# Reading the interface between a minibinder and Prp

The target is the ribosomal processing cysteine protease Prp from Bacillota, possibly a single domain of it: MVSILIKRDLSGLLCGFTCSGHADYSDKGFDIVCSGISALTQTTLLALNQLVDLELQVEAEPKTGFLDCKWSPDDPLKQAQADLLVGAMRLGLSEIQKLYPKNLKLLEVEV

The starting design is a 78-residue minibinder: QDVEILRIIFAAAKFALDNIDFEDSDEGEEVKKELEEAQKLLNKEDISEDDMKEILRLLQQALSKMFQIAMKQKAKSQ

The two are predicted to dock like this:
């Protein structure tokens, strides 16, 4: 099972997301569930970096499927743009969860 | 079922291609062609298992290339 944590600070401002899980699947290069999760998380990371120009702190461990992306909200416009992009990612991940409910857990947490 | 998640992957890749300002390159033209081919296969009325494998291959190649181009662009502008 892959876990996605969408993180908010104590003020309720979106400040990051983490993808993690036990790599409990075969080494088949066409695991469609993992590919879908990866596509959504990686394109969102790319958009936050390239379109919003957020300074991101990124930590990745490809072998385990670990990805941690976080930022400090300090510009209300950039924060609103990040909220929209992560919101779109969350909608896509929710659709994957409906299709494969045993393979994806999607949570929101305060940090 | 599996076709639905391929459509989600395609939408993510298409969003990135359409919205991120990639510098012109041979790799960028390959990405456009890969997404066009994937869309053709996704538009078929009867999508076979072989079609689904090819769609995934094309989308993974396109996403990998876009990520590499973007990382190179970011490094040059810094």
């Amino acid at each position: 099972m892959v876990s996605i944590l969408i993180k908010r600070d104590l003020s309720g401002l979106l400040c990051g997301f983490t993808c993690s899980g036990h790599a409990d699947y075969s080494d088949k290069g066409f695991d469609i569930v993992c590919s879908g999760i990866s596509a959504l998380t990686q394109t969102t990371l790319l958009a936050l970096n390239q379109l919003v120009d957020l300074e991101l702190q990124v930590e990745a461990e490809p072998k385990t499927g670990f990805l941690d992306c976080k930022w400090s909200p300090d510009d209300p416009l950039k924060q609103a743009q990040a909220d929209l992009l992560v919101g779109a990612m969350r909608l896509g991940l929710s659709e994957i969860q409906k299709l494969y409910p045993k393979n994806l857990k999607l949570l929101e947490v305060e940090v | 079922q599996d076709v639905e998640i391929l459509r989600i992957i395609f939408a993510a890749a298409k969003f990135a291609l359409d919205n991120i300002d990639f510098e012109d390159s041979d790799e960028g033209e390959e990405v456009k062609k890969e997404l066009e081919e994937a869309q053709k296969l996704l538009n078929k009325e009867d999508i076979s298992e072989d079609d689904m494998k090819e769609i995934l291959r094309l989308l993974q190649q396109a996403l990998s290339k876009m990520f590499q181009i973007a990382m190179k662009q970011k490094a040059k502008s810094q």

The site on the target consists of helical residues between Ile32 and Leu51, further helical residues between Leu85 and Leu99, and the loop residues Tyr25, Phe30, Asp53 and Tyr100. The binder faces it mainly with helices 1 and 3. All structures and binding outcomes here are computed, not measured.

Each step makes one mutation in the template, meaning the best design so far, and compares the result with it. Mutated residues always belong to the binder.

## Helix 3 of the binder

Q: Step 1 changes Gln60 to Asp. How would you characterise the impact on the bound state?

A: The bound state is predicted to be essentially unaltered. Gln60 hydrogen-bonds to the target's Ser35, whereas the shorter Asp only grazes it. This suggests that the bond contributes little on balance. The template keeps Gln60.

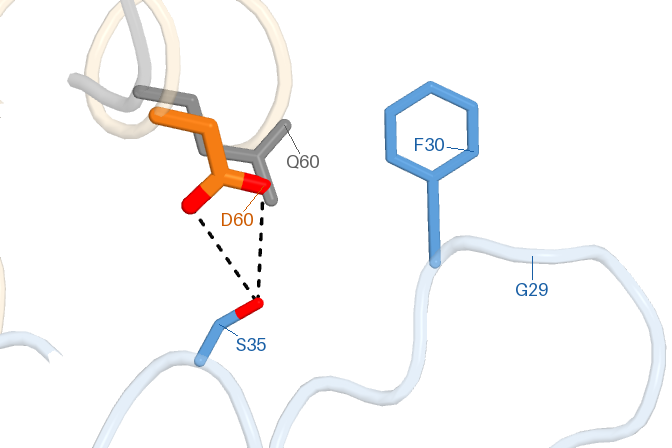
Gln60 to Asp beside the target's Gly29, Phe30 and Ser35, with the old side chain in gray, the new one in orange and target residues in blue. Throughout, dashed lines are the polar contacts of just the one model drawn; the discussion ignores those that don't recur across predictions.

Q: Step 2 changes Leu56 to Ile. What is the call: keep, cut or indifferent?

A: Cut; predicted binding worsens sharply. Leu56 rests against the target's Phe30, but with Ile the binder has no reliable placement. Ile is just as hydrophobic, yet it branches at the beta carbon, next to the backbone. That shape may fit this helical position poorly.

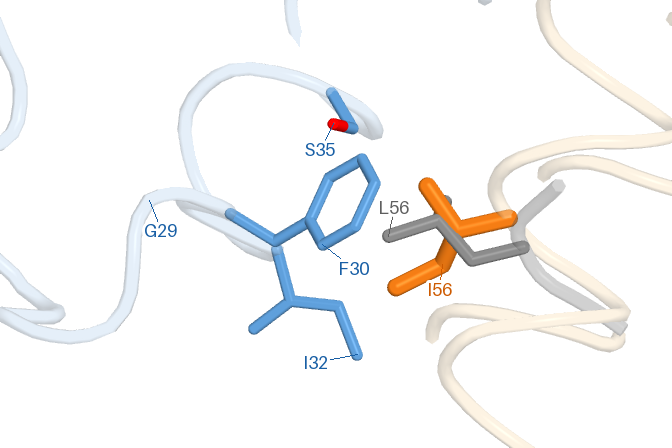
Leu56 to Ile, with the target's Gly29, Phe30, Ile32 and Ser35.

Q: How would step 3, Lys74 to Thr, change the binder's engagement with the target?

A: It is expected to weaken engagement. Lys74 lies against the target's Asn49, while Thr hydrogen-bonds to Asn49 and Gln50. The new bonds may not repay the loss of a long, positively charged side chain near the target's acidic Asp53. Lys74 stays.

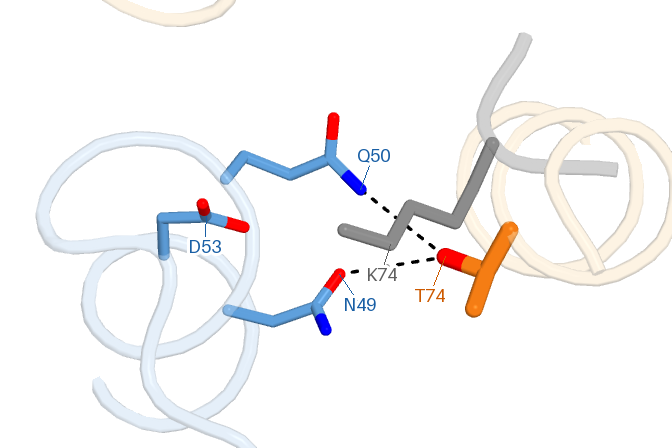
Lys74 to Thr, with the target's Asn49, Gln50 and Asp53.

Q: Following step 4, Met52 to Gln, how does the binder compare with the template?

A: It is predicted to bind better. Neither Met nor Gln makes lasting contact with the target, and elsewhere the binder's Ile5 loses touch with the target's Gly36. The contacts do not explain the gain. Gln52 is carried forward in the new template.

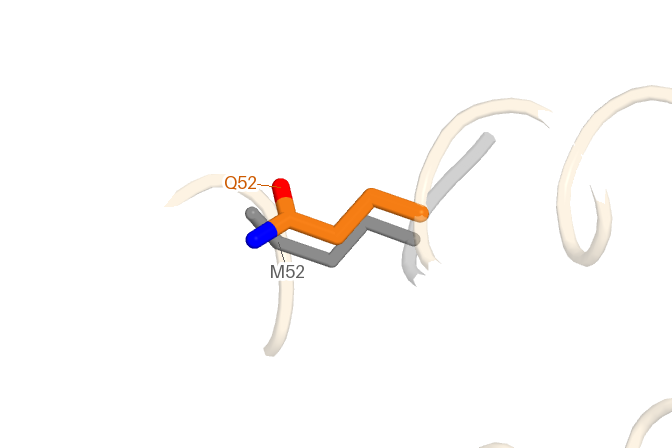
Met52 to Gln, with no target residue close enough to be drawn.

## Helix 1 and its flanking loops

Q: Should I expect step 5, Ile8 to Gly, to boost binding?

A: No, expect a steep decline. Ile8 sits against the target's Leu40, and the Gly variant cannot be placed with confidence. Gly removes the hydrophobic side chain and also makes a helix more flexible, so either effect could be responsible. Ile8 stays.

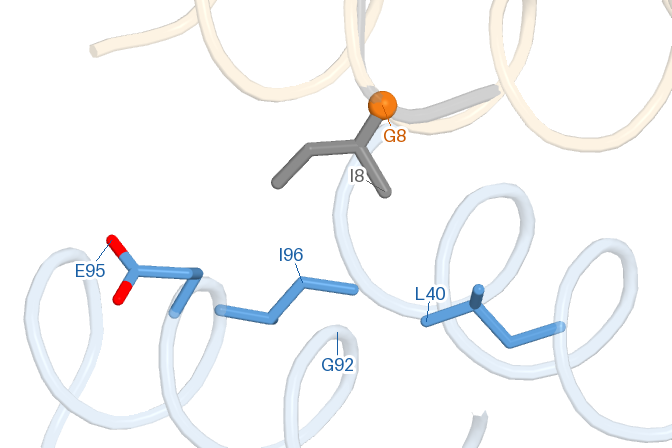
Ile8 to Gly, with the variant laid onto the earlier design's pose beside the target's Leu40, Gly92, Glu95 and Ile96.

Q: Does step 6, Ile20 to His, represent an improvement in binding?

A: No, it is a large predicted regression. From the loop after helix 1, Ile20 nestles among the target's Leu46, Gln50 and Leu51. With His, no dependable bound arrangement emerges. A flat, polar ring is probably a poor partner for this leucine-lined patch, and Ile20 is retained.

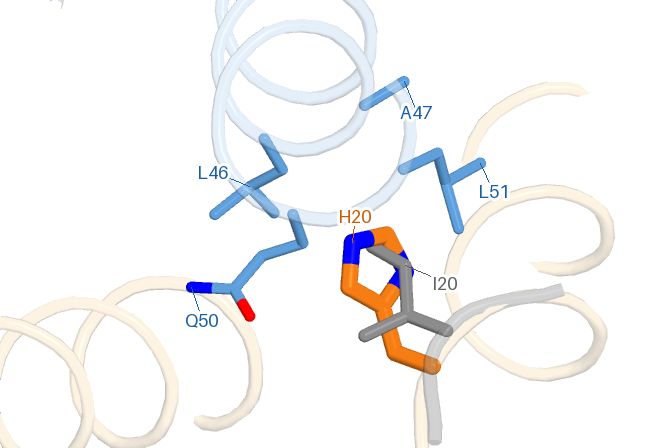
Ile20 to His, with the target's Leu46, Ala47, Gln50 and Leu51.

Q: What impact does step 7, Gln1 to Asp, have on the bound state?

A: Its modelled stability is about the same. Gln1, at the binder's N-terminal tip, leans on the target's Tyr100, while Asp only brushes Leu99 and Tyr100. A shorter polar residue seems acceptable here despite the looser contact. The template keeps Gln1.

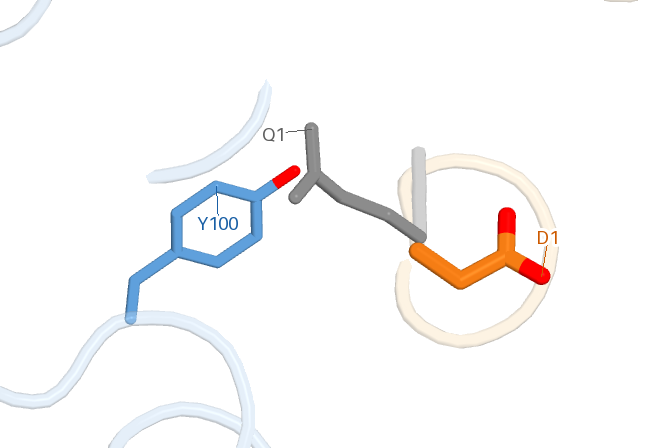
Gln1 to Asp, with the target's Tyr100.

## The face formed by helices 1 and 3

Q: Give me a call on step 8, Met71 to Ile: keep, cut or indifferent?

A: Indifferent; predicted binding is flat. Met71, in helix 3, only skims the target's Leu46, Asn49 and Gln50, and Ile makes no persistent contact. There was probably little to lose at this peripheral position. Met71 remains.

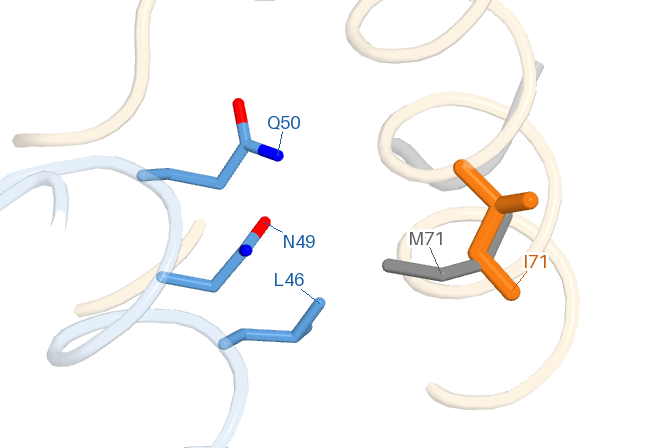
Met71 to Ile, with the target's Leu46, Asn49 and Gln50.

Q: How would step 9, Asp2 to Ser, alter engagement with the target?

A: It is predicted to leave engagement about the same. Asp2, at the start of helix 1, hydrogen-bonds to the target's Tyr100. Ser gives up that bond and lightly touches Phe30, Ile32 and Tyr100. Both side chains are small, polar and common at helix starts, which may matter more than the bond itself. Asp2 stays.

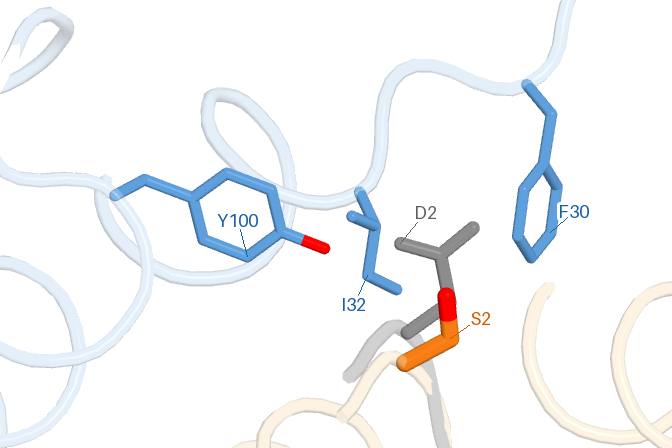
Asp2 to Ser, with the target's Phe30, Ile32 and Tyr100.

Q: After step 10, Ile5 to Tyr, how does the binder measure up to the template?

A: It is predicted to bind far worse. Ile5, in helix 1, fills a largely hydrophobic hollow formed by the target's Ile32, Val33, Ile96, Leu99 and Tyr100. The Tyr variant's position on the target is uncertain. Its long ring and hydroxyl probably overfill a space that suits a compact aliphatic group, so Ile5 is retained.

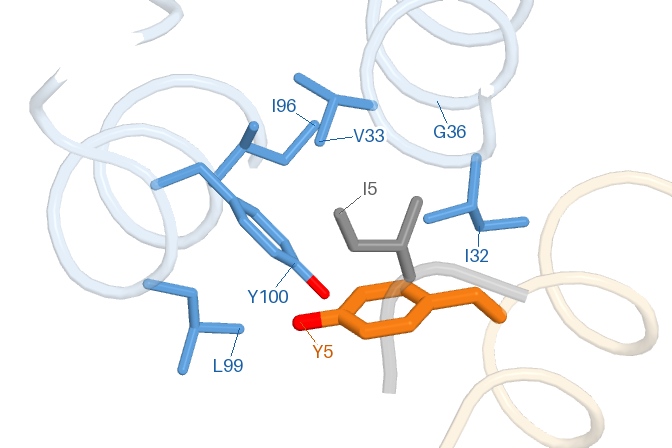
Ile5 to Tyr, with the target's Ile32, Val33, Gly36, Ile96, Leu99 and Tyr100.

Q: Is step 11, Ala12 to Asn, likely to boost binding?

A: No, a large decline is expected. Ala12, in helix 1, fits against the target's Ala39 and Thr43. Asn meets Leu40 and Thr43 instead and hydrogen-bonds to Thr43. Squeezing a larger, polar amide between closely apposed helices probably costs more than that bond returns. Ala12 stays.

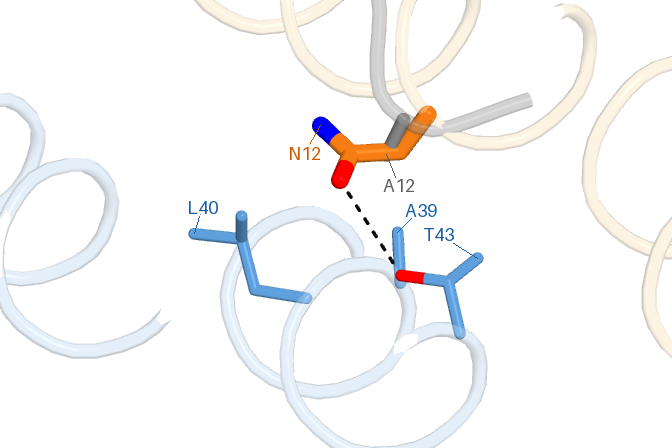
Ala12 to Asn, with the target's Ala39, Leu40 and Thr43.

Q: Is step 12, Leu56 to His, an improvement in binding?

A: No; predicted binding is neither better nor worse. In the current template, Leu56 touches the target's Ile32. His keeps that contact and also lies against Ser35, forming a hydrogen bond to it. Elsewhere, the binder's Ala16 settles against the target's Thr43.

Like Leu, and unlike the Ile of step 2, His has no beta branch, so shape may count for more than hydrophobicity here. The template keeps Leu56.

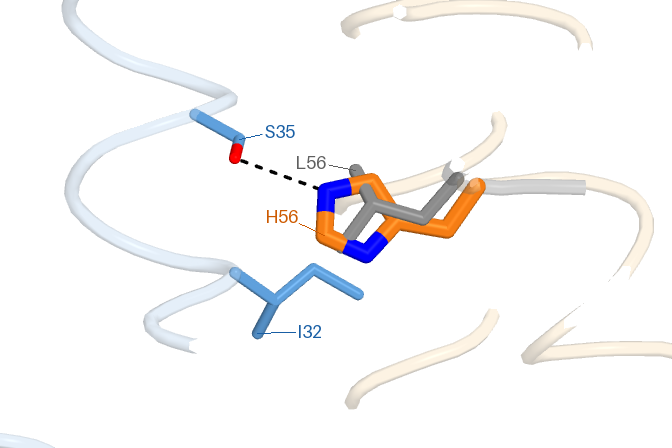
Leu56 to His, with the target's Ile32 and Ser35.

Q: How would you describe the effect of step 13, Ile9 to Met, on the bound state?

A: The bound state is predicted to be about as stable as before. From helix 1, both side chains cover the target's Ser35, Gly36 and Ala39. These small residues leave a shallow surface to which flexible, nonpolar Met can presumably adapt. Ile9 remains.

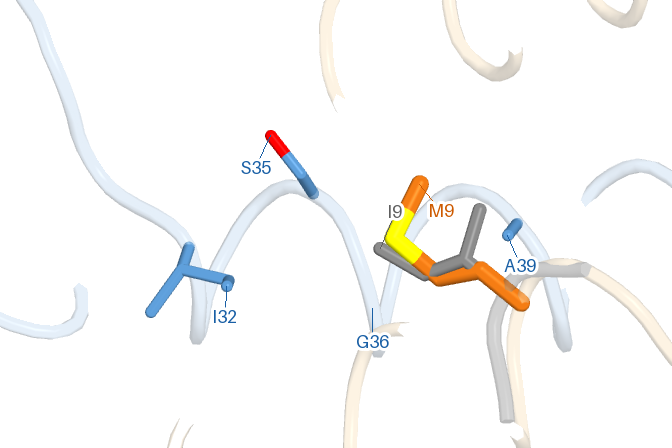
Ile9 to Met, with the target's Ile32, Ser35, Gly36 and Ala39.

Q: For step 14, Ala16 to Val, is the call keep, cut or indifferent?

A: Keep; predicted binding improves. Ala16, in helix 1, hardly reaches the target's Thr43, whereas Val makes good contact with Thr43 and Leu46. The added methyl groups appear to fill spare room at the interface.

Helix 3 gains contacts too. The backbone of the binder's Ala70 hydrogen-bonds to the target's Gln50, while the binder's Lys74 rests against Gln50 and hydrogen-bonds to the backbone of Asn49. Val16 joins Gln52 in the template.

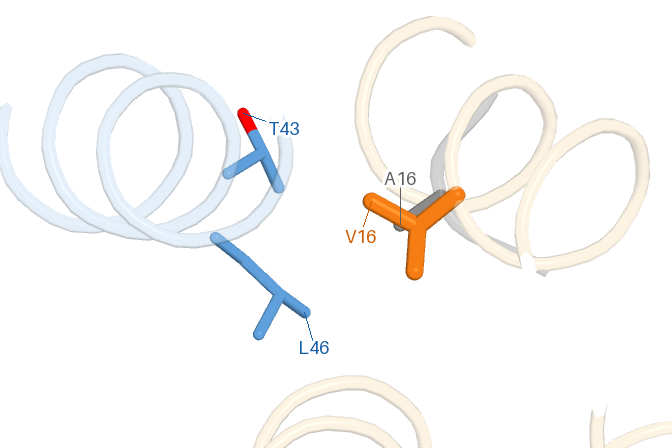
Ala16 to Val, with the target's Thr43 and Leu46.

Q: What would step 15, Leu56 to Tyr, do to engagement with the target?

A: It is expected to weaken engagement. Leu56 now contacts the target's Phe30 and Ile32. Tyr keeps both and adds contact with Ser35, including a hydrogen bond. Meanwhile the binder's Gln60 loses its own bond to Ser35, and the backbone of Asp2 gains one to the target's Tyr100.

The lost Gln60 bond is an unconvincing explanation, since step 1 removed it with little effect. Tyr may simply be too bulky where the smaller His fits. Leu56 stays.

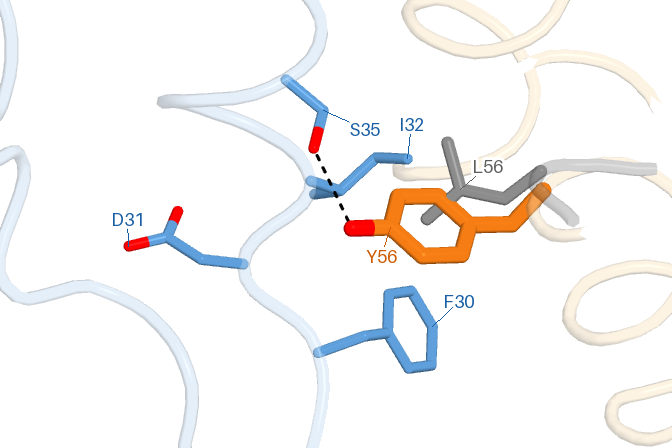
Leu56 to Tyr, with the target's Phe30, Asp31, Ile32 and Ser35.

Q: Following step 16, Ala12 to Ser, how does binding compare with that of the template?

A: The two are predicted to bind comparably. Ser sits against the target's Thr43 just as Ala does. Set beside the Asn of step 11, this suggests that the position accepts some polarity provided the side chain stays small. The template keeps Ala12.

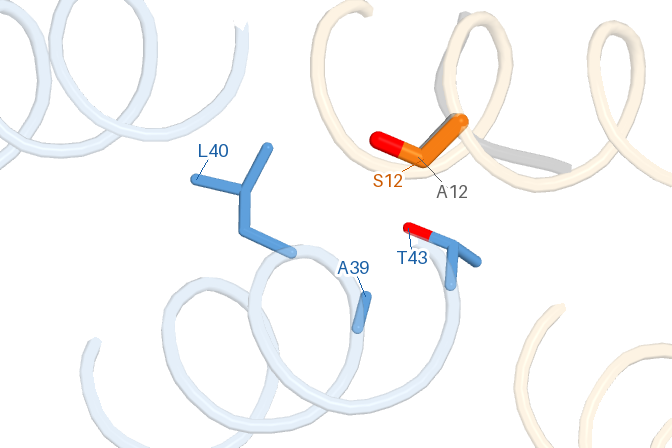
Ala12 to Ser, with the target's Ala39, Leu40 and Thr43.

## The binder's N-terminus

Q: Should I expect a boost in binding from step 17, Asp2 to Leu?

A: No, expect a decline. Leu trades the hydrogen bond to the target's Tyr100 for contact with Tyr25 and Ile32. At the other end of the interface, the binder's Lys74 loses its bond to the backbone of the target's Asn49.

Ser also gave up the Tyr100 bond, with no clear penalty. The likelier problem is that a larger, hydrophobic residue suits the helix start poorly or shifts how the binder sits. Asp2 stays.

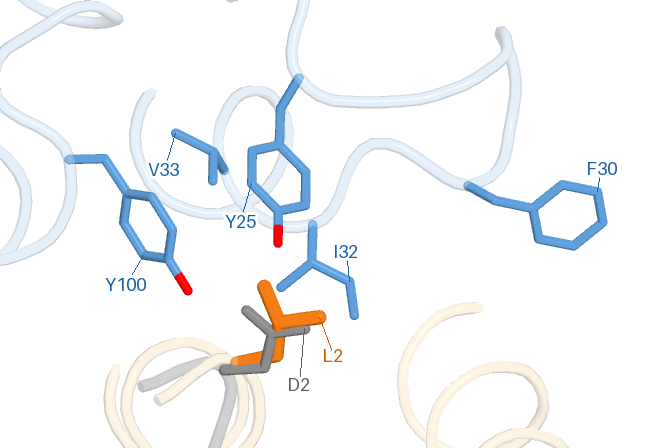
Asp2 to Leu, with the target's Tyr25, Phe30, Ile32, Val33 and Tyr100.

Q: Does step 18, Gln1 to Ile, give an improvement in binding?

A: No, the prediction is a large regression. In this template, Gln1 lies against the target's Leu99 and Tyr100 and hydrogen-bonds to the backbone of Leu99. Ile contacts Ile32 instead, and the binder's Asp2 comes to rest against Tyr100.

Asp was tolerated in step 7 with only faint contact, so the lost interactions may not be the whole explanation. A hydrophobic tip may draw the N-terminus into a less favorable arrangement. Gln1 is retained.

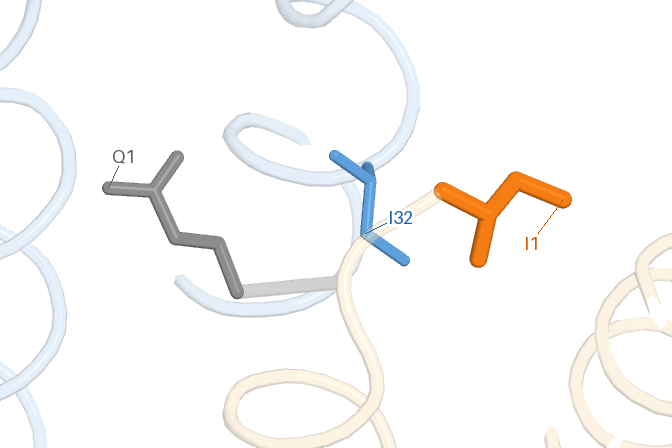
Gln1 to Ile, with the old binder laid onto the new pose beside the target's Ile32.

## The whole interface

The best design carries Met52 to Gln and Ala16 to Val. It is predicted to bind far better than the starting design, and its interface is modelled with confidence.

Its sequence is: QDVEILRIIFAAAKFVLDNIDFEDSDEGEEVKKELEEAQKLLNKEDISEDDQKEILRLLQQALSKMFQIAMKQKAKSQ

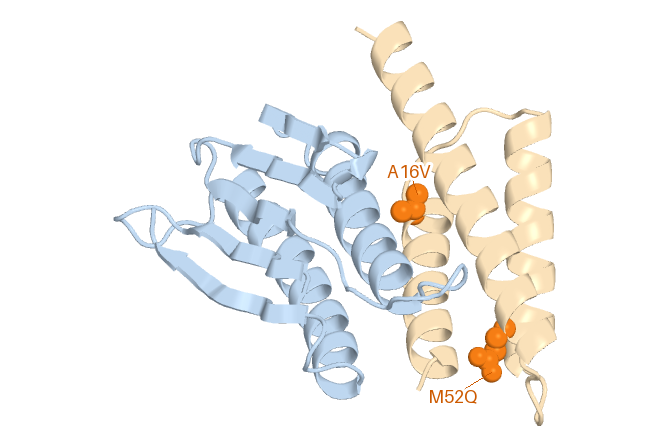
The whole final complex, with the target in pale blue, the binder in pale orange and the side chains that differ from the start as orange spheres.

What does this target want from a binder? The predictions favor a hydrophobic stripe along helix 1 and the following loop, with each side chain sized to its place. Ile5 suits the hollow around the target's Ile32 and Ile96, Ile8 covers Leu40, and Ile20 meets Leu46 and Leu51. Position 9 accepts Ile or Met. Facing the target's Thr43, position 12 does best with small Ala or Ser, while position 16 benefits from the extra bulk of Val.

On helix 3, the predictions favor Leu or His at position 56, and Lys at 74, which in the final model forms a salt bridge with the target's Asp53. Gln is preferred to Met at 52 for reasons the contacts do not reveal, and positions 60 and 71 tolerate the substitutions tried. The binder's Leu6, Phe15, Leu63 and Phe67 also make hydrophobic contacts, though their importance is untested. Positions 1 and 2 do best with polar residues.

The predictions argue against hydrophobic residues at the N-terminal tip, Tyr at 5, Gly at 8, Asn at 12, His at 20, Ile or Tyr at 56, and Thr at 74. Across this site, they reward a good fit of size and shape more consistently than an added hydrogen bond.